Mutations in a minibinder modelled against the Bacillota RQC P-site tRNA stabilizing factor

The target was the RQC P-site tRNA stabilizing factor from Bacillota, with this sequence: MRLDKYLKTARILKRRTVSKELADQQRVYVNGKVAKPSTDVKIGDEIRVLFGYRELSVRVLMLQKQVNKNDAALMFEVLEEKIIKKDAPNNG

The starting design was a helical minibinder of 86 residues: QLKALRERYVKKLSKDVRKAAEIVLKDKKKGRRLADKDPYTYAMIPFELEKAISDEDVDILEEDKEFNELMEIALYADYKLIELNQ

This is the structural model for those sequences.
């Protein structure tokens, strides 16, 4: 499944333009490698998304093309969520 | 009506984040300068909007040029935070 479709279906990045922009800035990783919106994702893959205020890492659990909002969280397991504080953030 | 929908979601933003979004929508050049100067406030725009926008409205707003320009400037600020935090 395309990475951008997966992120949208799972409601991790609901806007296609956001997925494209983050990928263009090398802020989306699949299994530790910089990914494109067209990158193929599989069950068990680790996806890392870098936001300015947080980093989110998930494991792919499901690859369904359509999932309602209430079931979107079933598509992934959160591996790590790092919140970046306003003053003197650590890069660690 | 794309304008009304856009304004509905901008009003859902927290007070300081809403003011930043309104500046960008009124004057893109000023919004870009302020996003560069104060990236923390402007970077919150995409973070808060991602939580608020419904599935149905996200597809509709993808066609709104003004909303897309707001998001582009906000994502620039978000990227600048990543650079500052490196």
């Amino acid at each position: 499944m395309r990475l951008d479709k997966y992120l949208k279906t799972a409601r991790i990045l609901k806007r296609r333009t956001v997925s494209k922009e983050l990928a263009d800035q090398q802020r989306v990783y699949v299994n530790g490698k910089v990914a494109k919106p067209s990158t193929d994702v599989k069950i068990g893959d680790e996806i890392r998304v870098l936001f300015g205020y947080r980093e989110l890492s998930v494991r792919v659990l499901m690859l369904q093309k359509q999932v309602n909002k209430n079931d979107a969280a079933l598509m992934f397991e959160v591996l790590e969520e790092k919140i970046i504080k306003k003053d003197a953030p650590n890069n660690g | 009506q794309l304008k009304a929908l856009r304004e509905r979601y901008v009003k859902k933003l927290s007070k300081d984040v809403r003011k930043a979004a309104e500046i960008v929508l009124k004057d893109k050049k000023k919004g870009r300068r302020l996003a560069d100067k104060d990236p923390y406030t402007y970077a919150m725009i995409p973070f808060e909007l991602e939580k608020a926008i419904s599935d149905e409205d996200v597809d509709i707003l993808e066609e709104d040029k003004e909303f897309n320009e707001l998001m582009e400037i906000a994502l620039y600020a978000d990227y600048k935070l990543i650079e500052l935090n490196q």

The target site comprised a basic stretch (Lys8, Arg11, Lys14, Arg15), a helix face running from Thr17 to Gln25 with Arg27 just beyond, and a turn between strands, from Leu50 to Arg54, bearing the aromatic Phe51 and Tyr53. The binder met it with helices 4, 5 and 6. All complexes were computed models, and all binding outcomes were predictions drawn from them rather than measurements. Each mutant was made from, and compared with, the best binder so far, called the reference.

The first mutant combined p.Leu49Val and p.Leu75Pro, and its modelled interaction was far weaker. No reliable complex was obtained. Binder Leu49 had only grazed target Arg15, whereas Leu75, in helix 6, had rested against target Val18 and Glu21. Proline removes much of that hydrophobic surface and disrupts helical hydrogen bonding, making it the likelier cause, although the mutations were not separated.

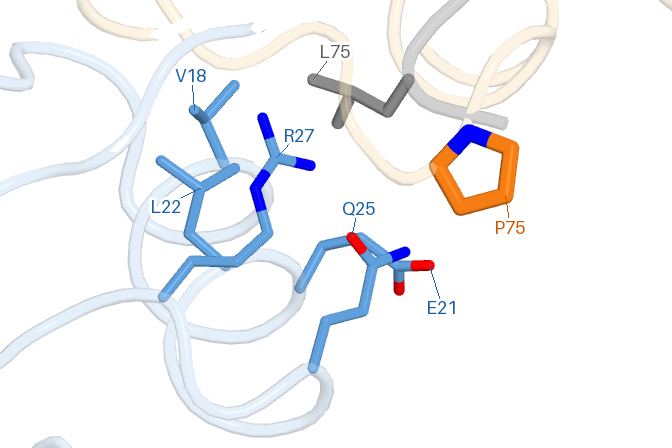
The p.Leu75Pro mutation overlaid on the earlier pose, with the old side chain gray, the new one orange, and target Val18, Glu21, Leu22, Gln25 and Arg27 blue. Here and below, any dashes link polar atoms that lie close in one sampled model; the text follows the consensus of the predictions, so the two can differ.

Together, p.Lys19Arg, p.Met44Lys, p.Phe47Lys and p.Leu75Asp greatly weakened the modelled interaction, leaving the binder's placement uncertain. Binder Lys19 had made no stable contact, but Met44 had lain against target Tyr53, Phe47 against target Arg54, and Leu75 against the target helix. Replacing these hydrophobic side chains with charges probably cost packing across the site.

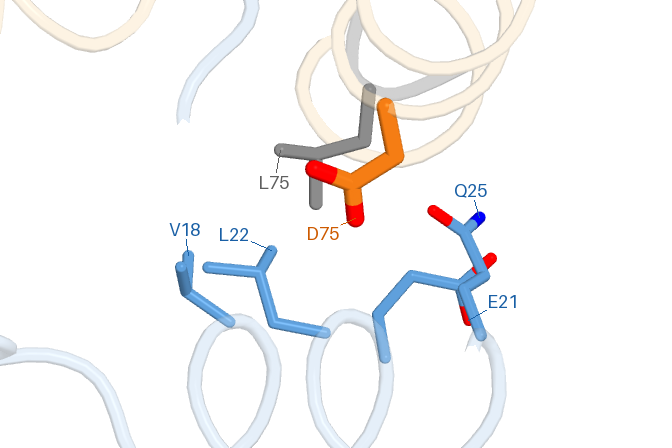
The p.Leu75Asp mutation overlaid on the earlier pose, with target Val18, Glu21, Leu22 and Gln25.

With p.Lys26Ala, the modelled interaction was essentially unchanged. Neither side chain at this helix 2 position steadily touched the target. Binder Tyr40 gained contact with target Lys85, to no evident benefit, and the mutation was not kept.

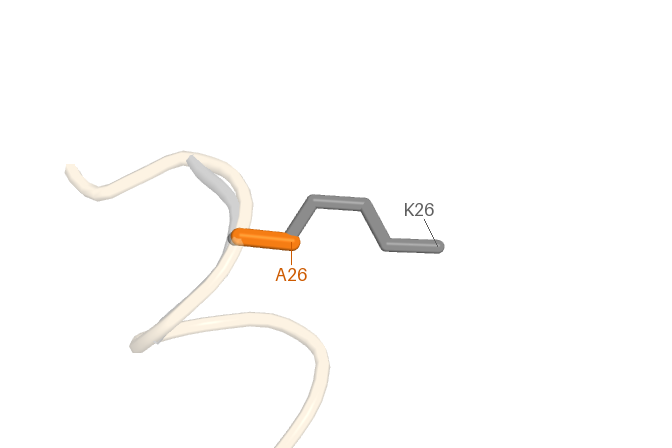
The p.Lys26Ala mutation, with no target residue near enough to be drawn.

The p.Tyr79Glu mutant was predicted to bind about as strongly as the reference. In helix 6, Tyr79 had leaned on target Gln25, while the glutamate only brushed target Gln25 and Arg27. The ring therefore seemed to contribute little, and the reference stood.

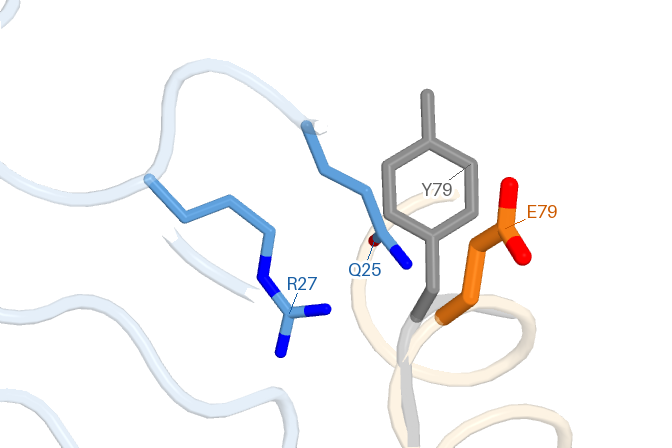
The p.Tyr79Glu mutation beside target Gln25 and Arg27.

Pairing p.Pro46Ala with p.Tyr79Asp made no appreciable difference to the modelled interaction. Binder Asp79 exchanged packing against target Gln25 for a salt bridge to target Arg27. Ala46, in helix 4, lost the proline's faint contact with target Arg15, and binder Glu62 also came away from that arginine. Gains and losses may have cancelled, and neither mutation was adopted from this mutant.

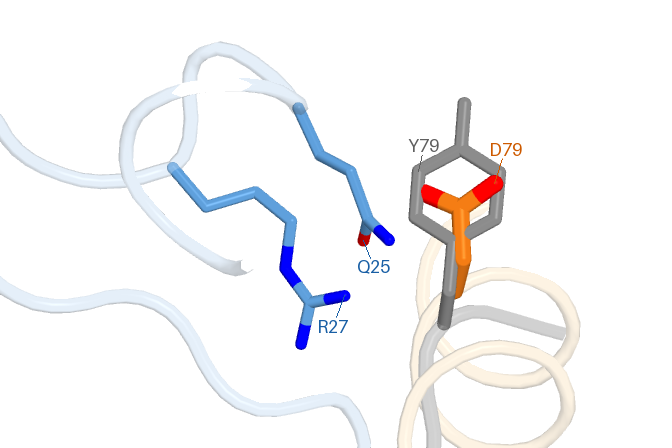
The p.Tyr79Asp mutation beside target Gln25 and Arg27.

The set p.Ala43Gly, p.Pro46Ala, p.Phe47Tyr and p.Ile82Asn strengthened the modelled interaction and became the reference. In helix 4, Tyr47 kept the phenylalanine's contact with target Arg54 and also reached target Phe51 and Gly52. Binder Ala46 and Glu50 now met target Phe51 too, while Gly43, like the alanine before it, only skimmed target Tyr53. The backbones of binder Pro39 and Lys51 gained hydrogen bonds to target Tyr53 and Lys14, respectively.

Other contacts loosened. Asn82, in helix 6, gave up the isoleucine's packing against target Arg27, Leu50 and Gly52, binder Leu81 left target Gly52, and binder Glu62 left target Arg15. A closer fit of helix 4 around the target's aromatic turn plausibly outweighed these losses, but no single mutation could be credited.

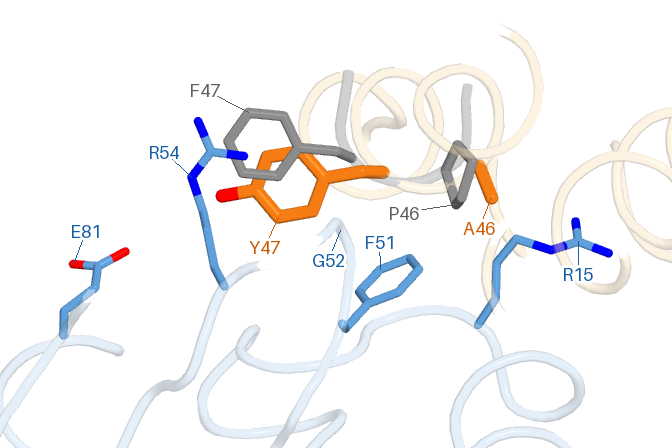
The p.Phe47Tyr and p.Pro46Ala mutations with target Arg15, Phe51, Gly52 and Arg54.

When p.Met71Glu and p.Tyr79Asp were introduced in helix 6, the modelled interaction grew stronger, and both were carried forward. Met71 had scarcely reached target Arg15 and Val18, whereas Glu71 lay against that arginine and formed a salt bridge with it. Asp79 kept contact with target Gln25 and paired with target Arg27. Binder Glu62 gained a salt bridge to target Arg15 and a hydrogen bond to target Thr17, and the Val58 backbone bonded to the same arginine, although binder Lys51 lost its bond to target Lys14. Matching carboxylates to arginines was the likely benefit. Asp79 had brought no gain in an earlier combination, suggesting that Glu71 or the changed background mattered.

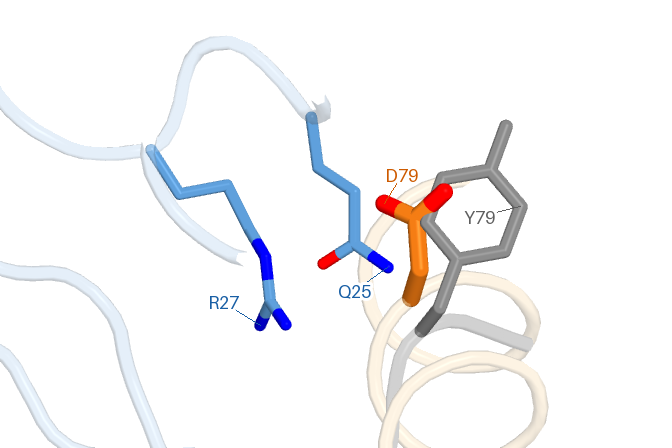
The p.Tyr79Asp mutation with target Gln25 and Arg27.

A mutant carrying p.Leu75Asp and p.Asp79Tyr had a much weaker modelled interaction, with no dependable binding arrangement. In the reference, Leu75 had nestled among target Val18, Glu21 and Phe51, its backbone hydrogen bonded to target Gln25. Aspartate would put a charge on this largely hydrophobic patch, beside an acidic residue. Restoring Tyr79 removed the salt bridge to target Arg27, but earlier designs had tolerated that tyrosine, so Asp75 was the main suspect.

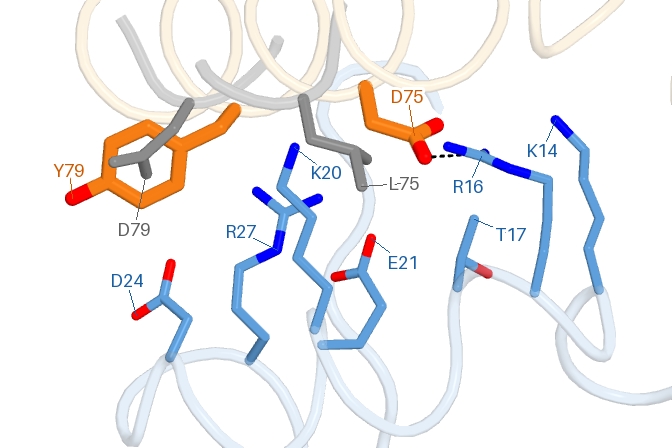
The p.Leu75Asp and p.Asp79Tyr mutations with target residues including Thr17, Lys20, Glu21, Asp24 and Arg27.

On its own, p.Glu62Leu made the modelled interaction far weaker, and the binder could not be placed with confidence. From helix 5, Glu62 had formed a salt bridge with target Arg15 and hydrogen bonds with target Thr17 and the backbone of target Arg16. A leucine side chain can make none of these, which suggested that this polar network anchored the complex.

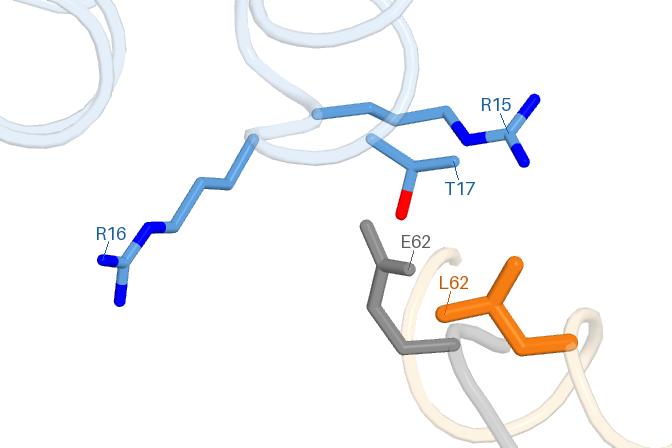
The p.Glu62Leu mutation with target Arg15, Arg16 and Thr17.

The combination of p.Asp59Gln and p.Tyr76Thr weakened the modelled interaction. In helix 5, neutral Gln59 barely reached target Lys8, with which Asp59 had formed a salt bridge. Hydrogen bonds from binder Val58 to target Arg15 and from binder Glu62 to target Thr17 also disappeared. Position 76, in helix 6, stayed in marginal contact with target Gln25, so the lost charge was the more plausible explanation.

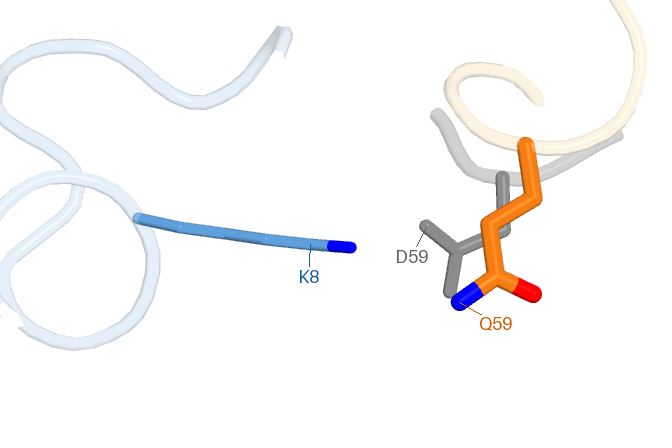
The p.Asp59Gln mutation beside target Lys8.

With p.Tyr47Lys and p.Leu75Asp, the modelled interaction became far weaker and no convincing complex emerged. Binder Tyr47 had covered target Phe51 and Gly52 and hydrogen bonded to target Arg54. Lysine would remove the ring and bring a like charge toward that arginine. Its share of the damage was unclear, because every mutant containing Asp75 had fared similarly.

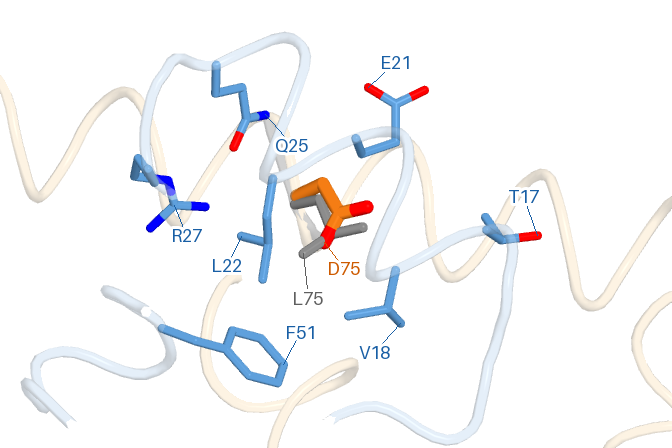
The p.Leu75Asp mutation overlaid on the earlier pose, with target residues including Val18, Glu21, Leu22 and Phe51.

Introducing p.Glu50Phe with p.Asn68Gln sharply weakened the modelled interaction, leaving no trustworthy pose. Glu50, in helix 4, had fitted against target Leu13, Lys14 and Phe51 and shared hydrogen bonds with that lysine. Asn68, in helix 6, had hydrogen bonded to target Arg15. A bulky ring without hydrogen bonding groups may not have suited the target loop, and the longer amide may have been misaligned; either could have been responsible.

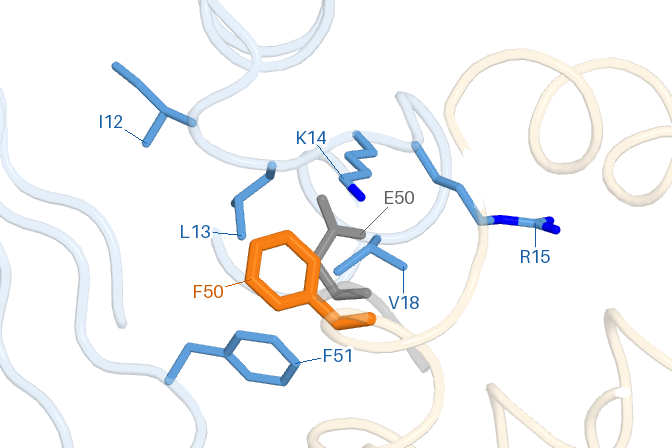
The p.Glu50Phe mutation with target residues including Leu13, Lys14, Arg15 and Phe51.

The mutations p.Ile53Met and p.Val58Leu gave a far weaker modelled interaction, without a well-defined complex. Binder Ile53, in the loop before helix 5, and Val58, within that helix, had both touched target Arg15, and their backbones had bonded to target Lys14 and Arg15, respectively. Both replacements remained hydrophobic, so shape probably mattered: compact, beta-branched side chains may have let the backbone approach closely.

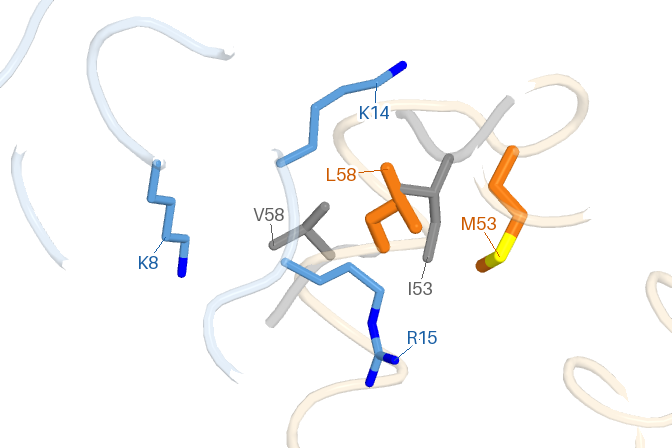
The p.Val58Leu and p.Ile53Met mutations with target Lys8, Lys14 and Arg15.

After p.Tyr40Phe, the modelled interaction held about level. Either ring at this helix 4 position rested on target Tyr53, so the hydroxyl appeared dispensable. The reference kept its tyrosine.

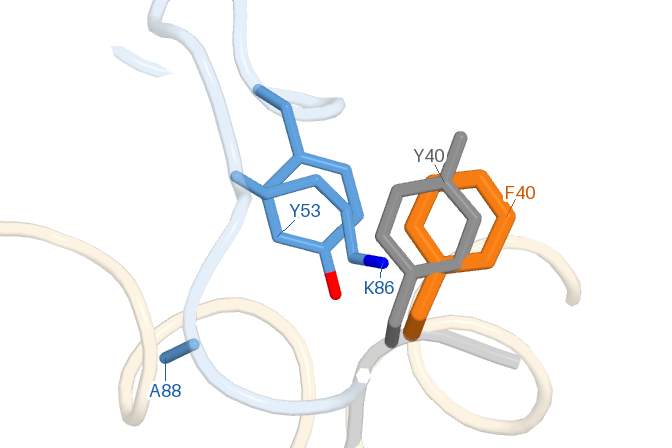
The p.Tyr40Phe mutation with target Tyr53, Lys86 and Ala88.

The p.Asp78Met mutant showed a weaker modelled interaction. In helix 6, Asp78 had formed a salt bridge with target Arg27 and a hydrogen bond with the backbone of target Gly52. Methionine instead lay against target Phe51 and Gly52. Binder Leu81 and Asn82 gained contacts with that glycine, while binder Tyr47 traded it for target Tyr53 and lost its hydrogen bond to target Arg54. The added packing apparently did not repay the lost polar interactions.

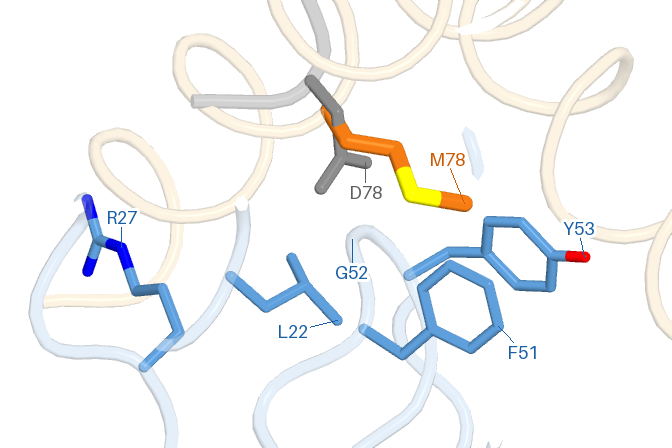
The p.Asp78Met mutation with target Leu22, Arg27, Phe51, Gly52 and Tyr53.

Combining p.Val58Ala, p.Leu61Ile, p.Glu71Asp and p.Leu75Phe left the modelled interaction weaker than in the reference. Phe75 preserved the leucine's contacts and added target Leu22, and position 61 remained peripheral. Most changes centred on target Arg15. Binder Ala58 lost its packing and backbone bond there, the shorter Asp71 kept only the salt bridge, Phe67 lost contact, and Glu62 lost its salt bridge along with its bond to target Thr17. New links from binder Ala46 and Glu50 to the arginine seemingly did not compensate, though the individual mutations could not be disentangled.

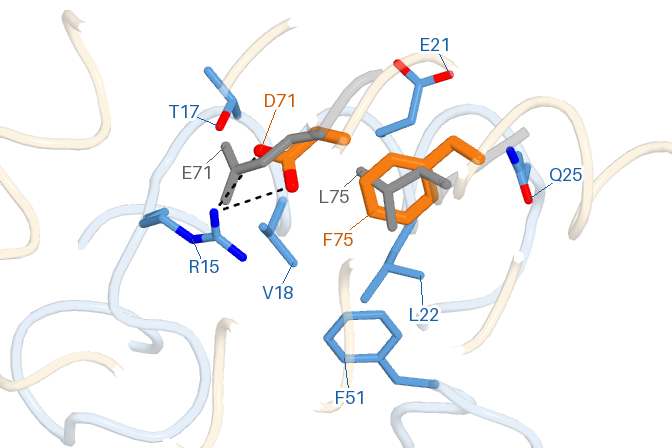
The p.Leu75Phe and p.Glu71Asp mutations with target residues including Arg15, Val18, Glu21, Leu22 and Phe51.

With p.Glu72Leu, the modelled interaction became stronger, and the mutation was kept. In helix 6, Glu72 had held a negative charge close to target Glu21. Leucine instead settled against target Thr17 and Glu21. The gain belonged to this mutation alone and probably reflected both relief of repulsion and new packing.

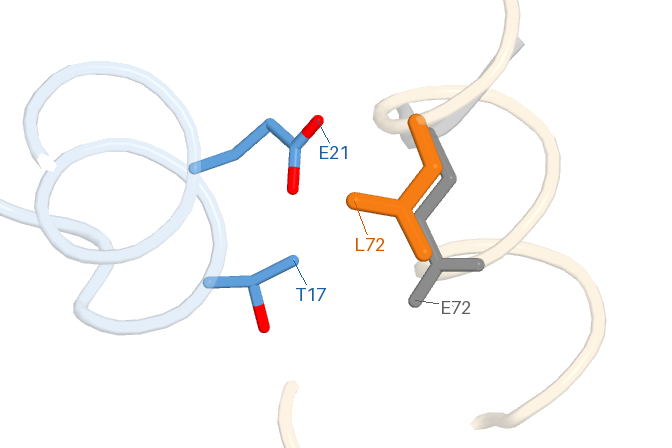
The p.Glu72Leu mutation with target Thr17 and Glu21.

This mutant was the best design overall, with a confidently modelled interface and a predicted interaction far stronger than at the start. It carried p.Ala43Gly, p.Pro46Ala, p.Phe47Tyr, p.Met71Glu, p.Glu72Leu, p.Tyr79Asp and p.Ile82Asn.

Its sequence was: QLKALRERYVKKLSKDVRKAAEIVLKDKKKGRRLADKDPYTYGMIAYELEKAISDEDVDILEEDKEFNELELIALYADDKLNELNQ

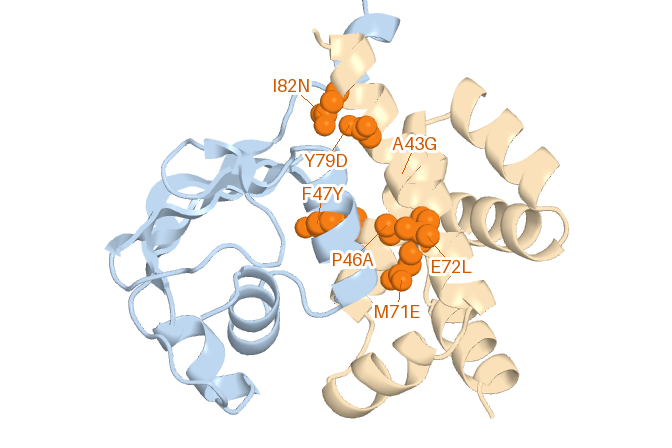
The final complex, with the target pale blue, the binder pale orange, and side chains that differ from the start as orange spheres.

Overall, the predictions favored a binder that met the target's basic residues with acids: Glu62 and Glu71 at target Arg15, Asp59 at target Lys8, and Asp78 at target Arg27. Binder Asp55 paired with target Arg11 but was never varied. Asp79 seemed less important, and its salt bridge was not seen in the final model. Along the target's Lys14 and Arg15 loop, the models favored keeping binder Glu50, Asn68 and the beta-branched Ile53 and Val58, although these were changed only in combinations.

Elsewhere the predictions favored uncharged packing, with binder Leu72 and Leu75 against the target helix, and a small Ala46 and aromatic Tyr47 against target Phe51. Either tyrosine or phenylalanine served at binder position 40. They argued against an acid facing target Glu21, proline or aspartate at position 75, and hydrophobic replacements for the hydrogen bonded carboxylates at positions 62 and 78.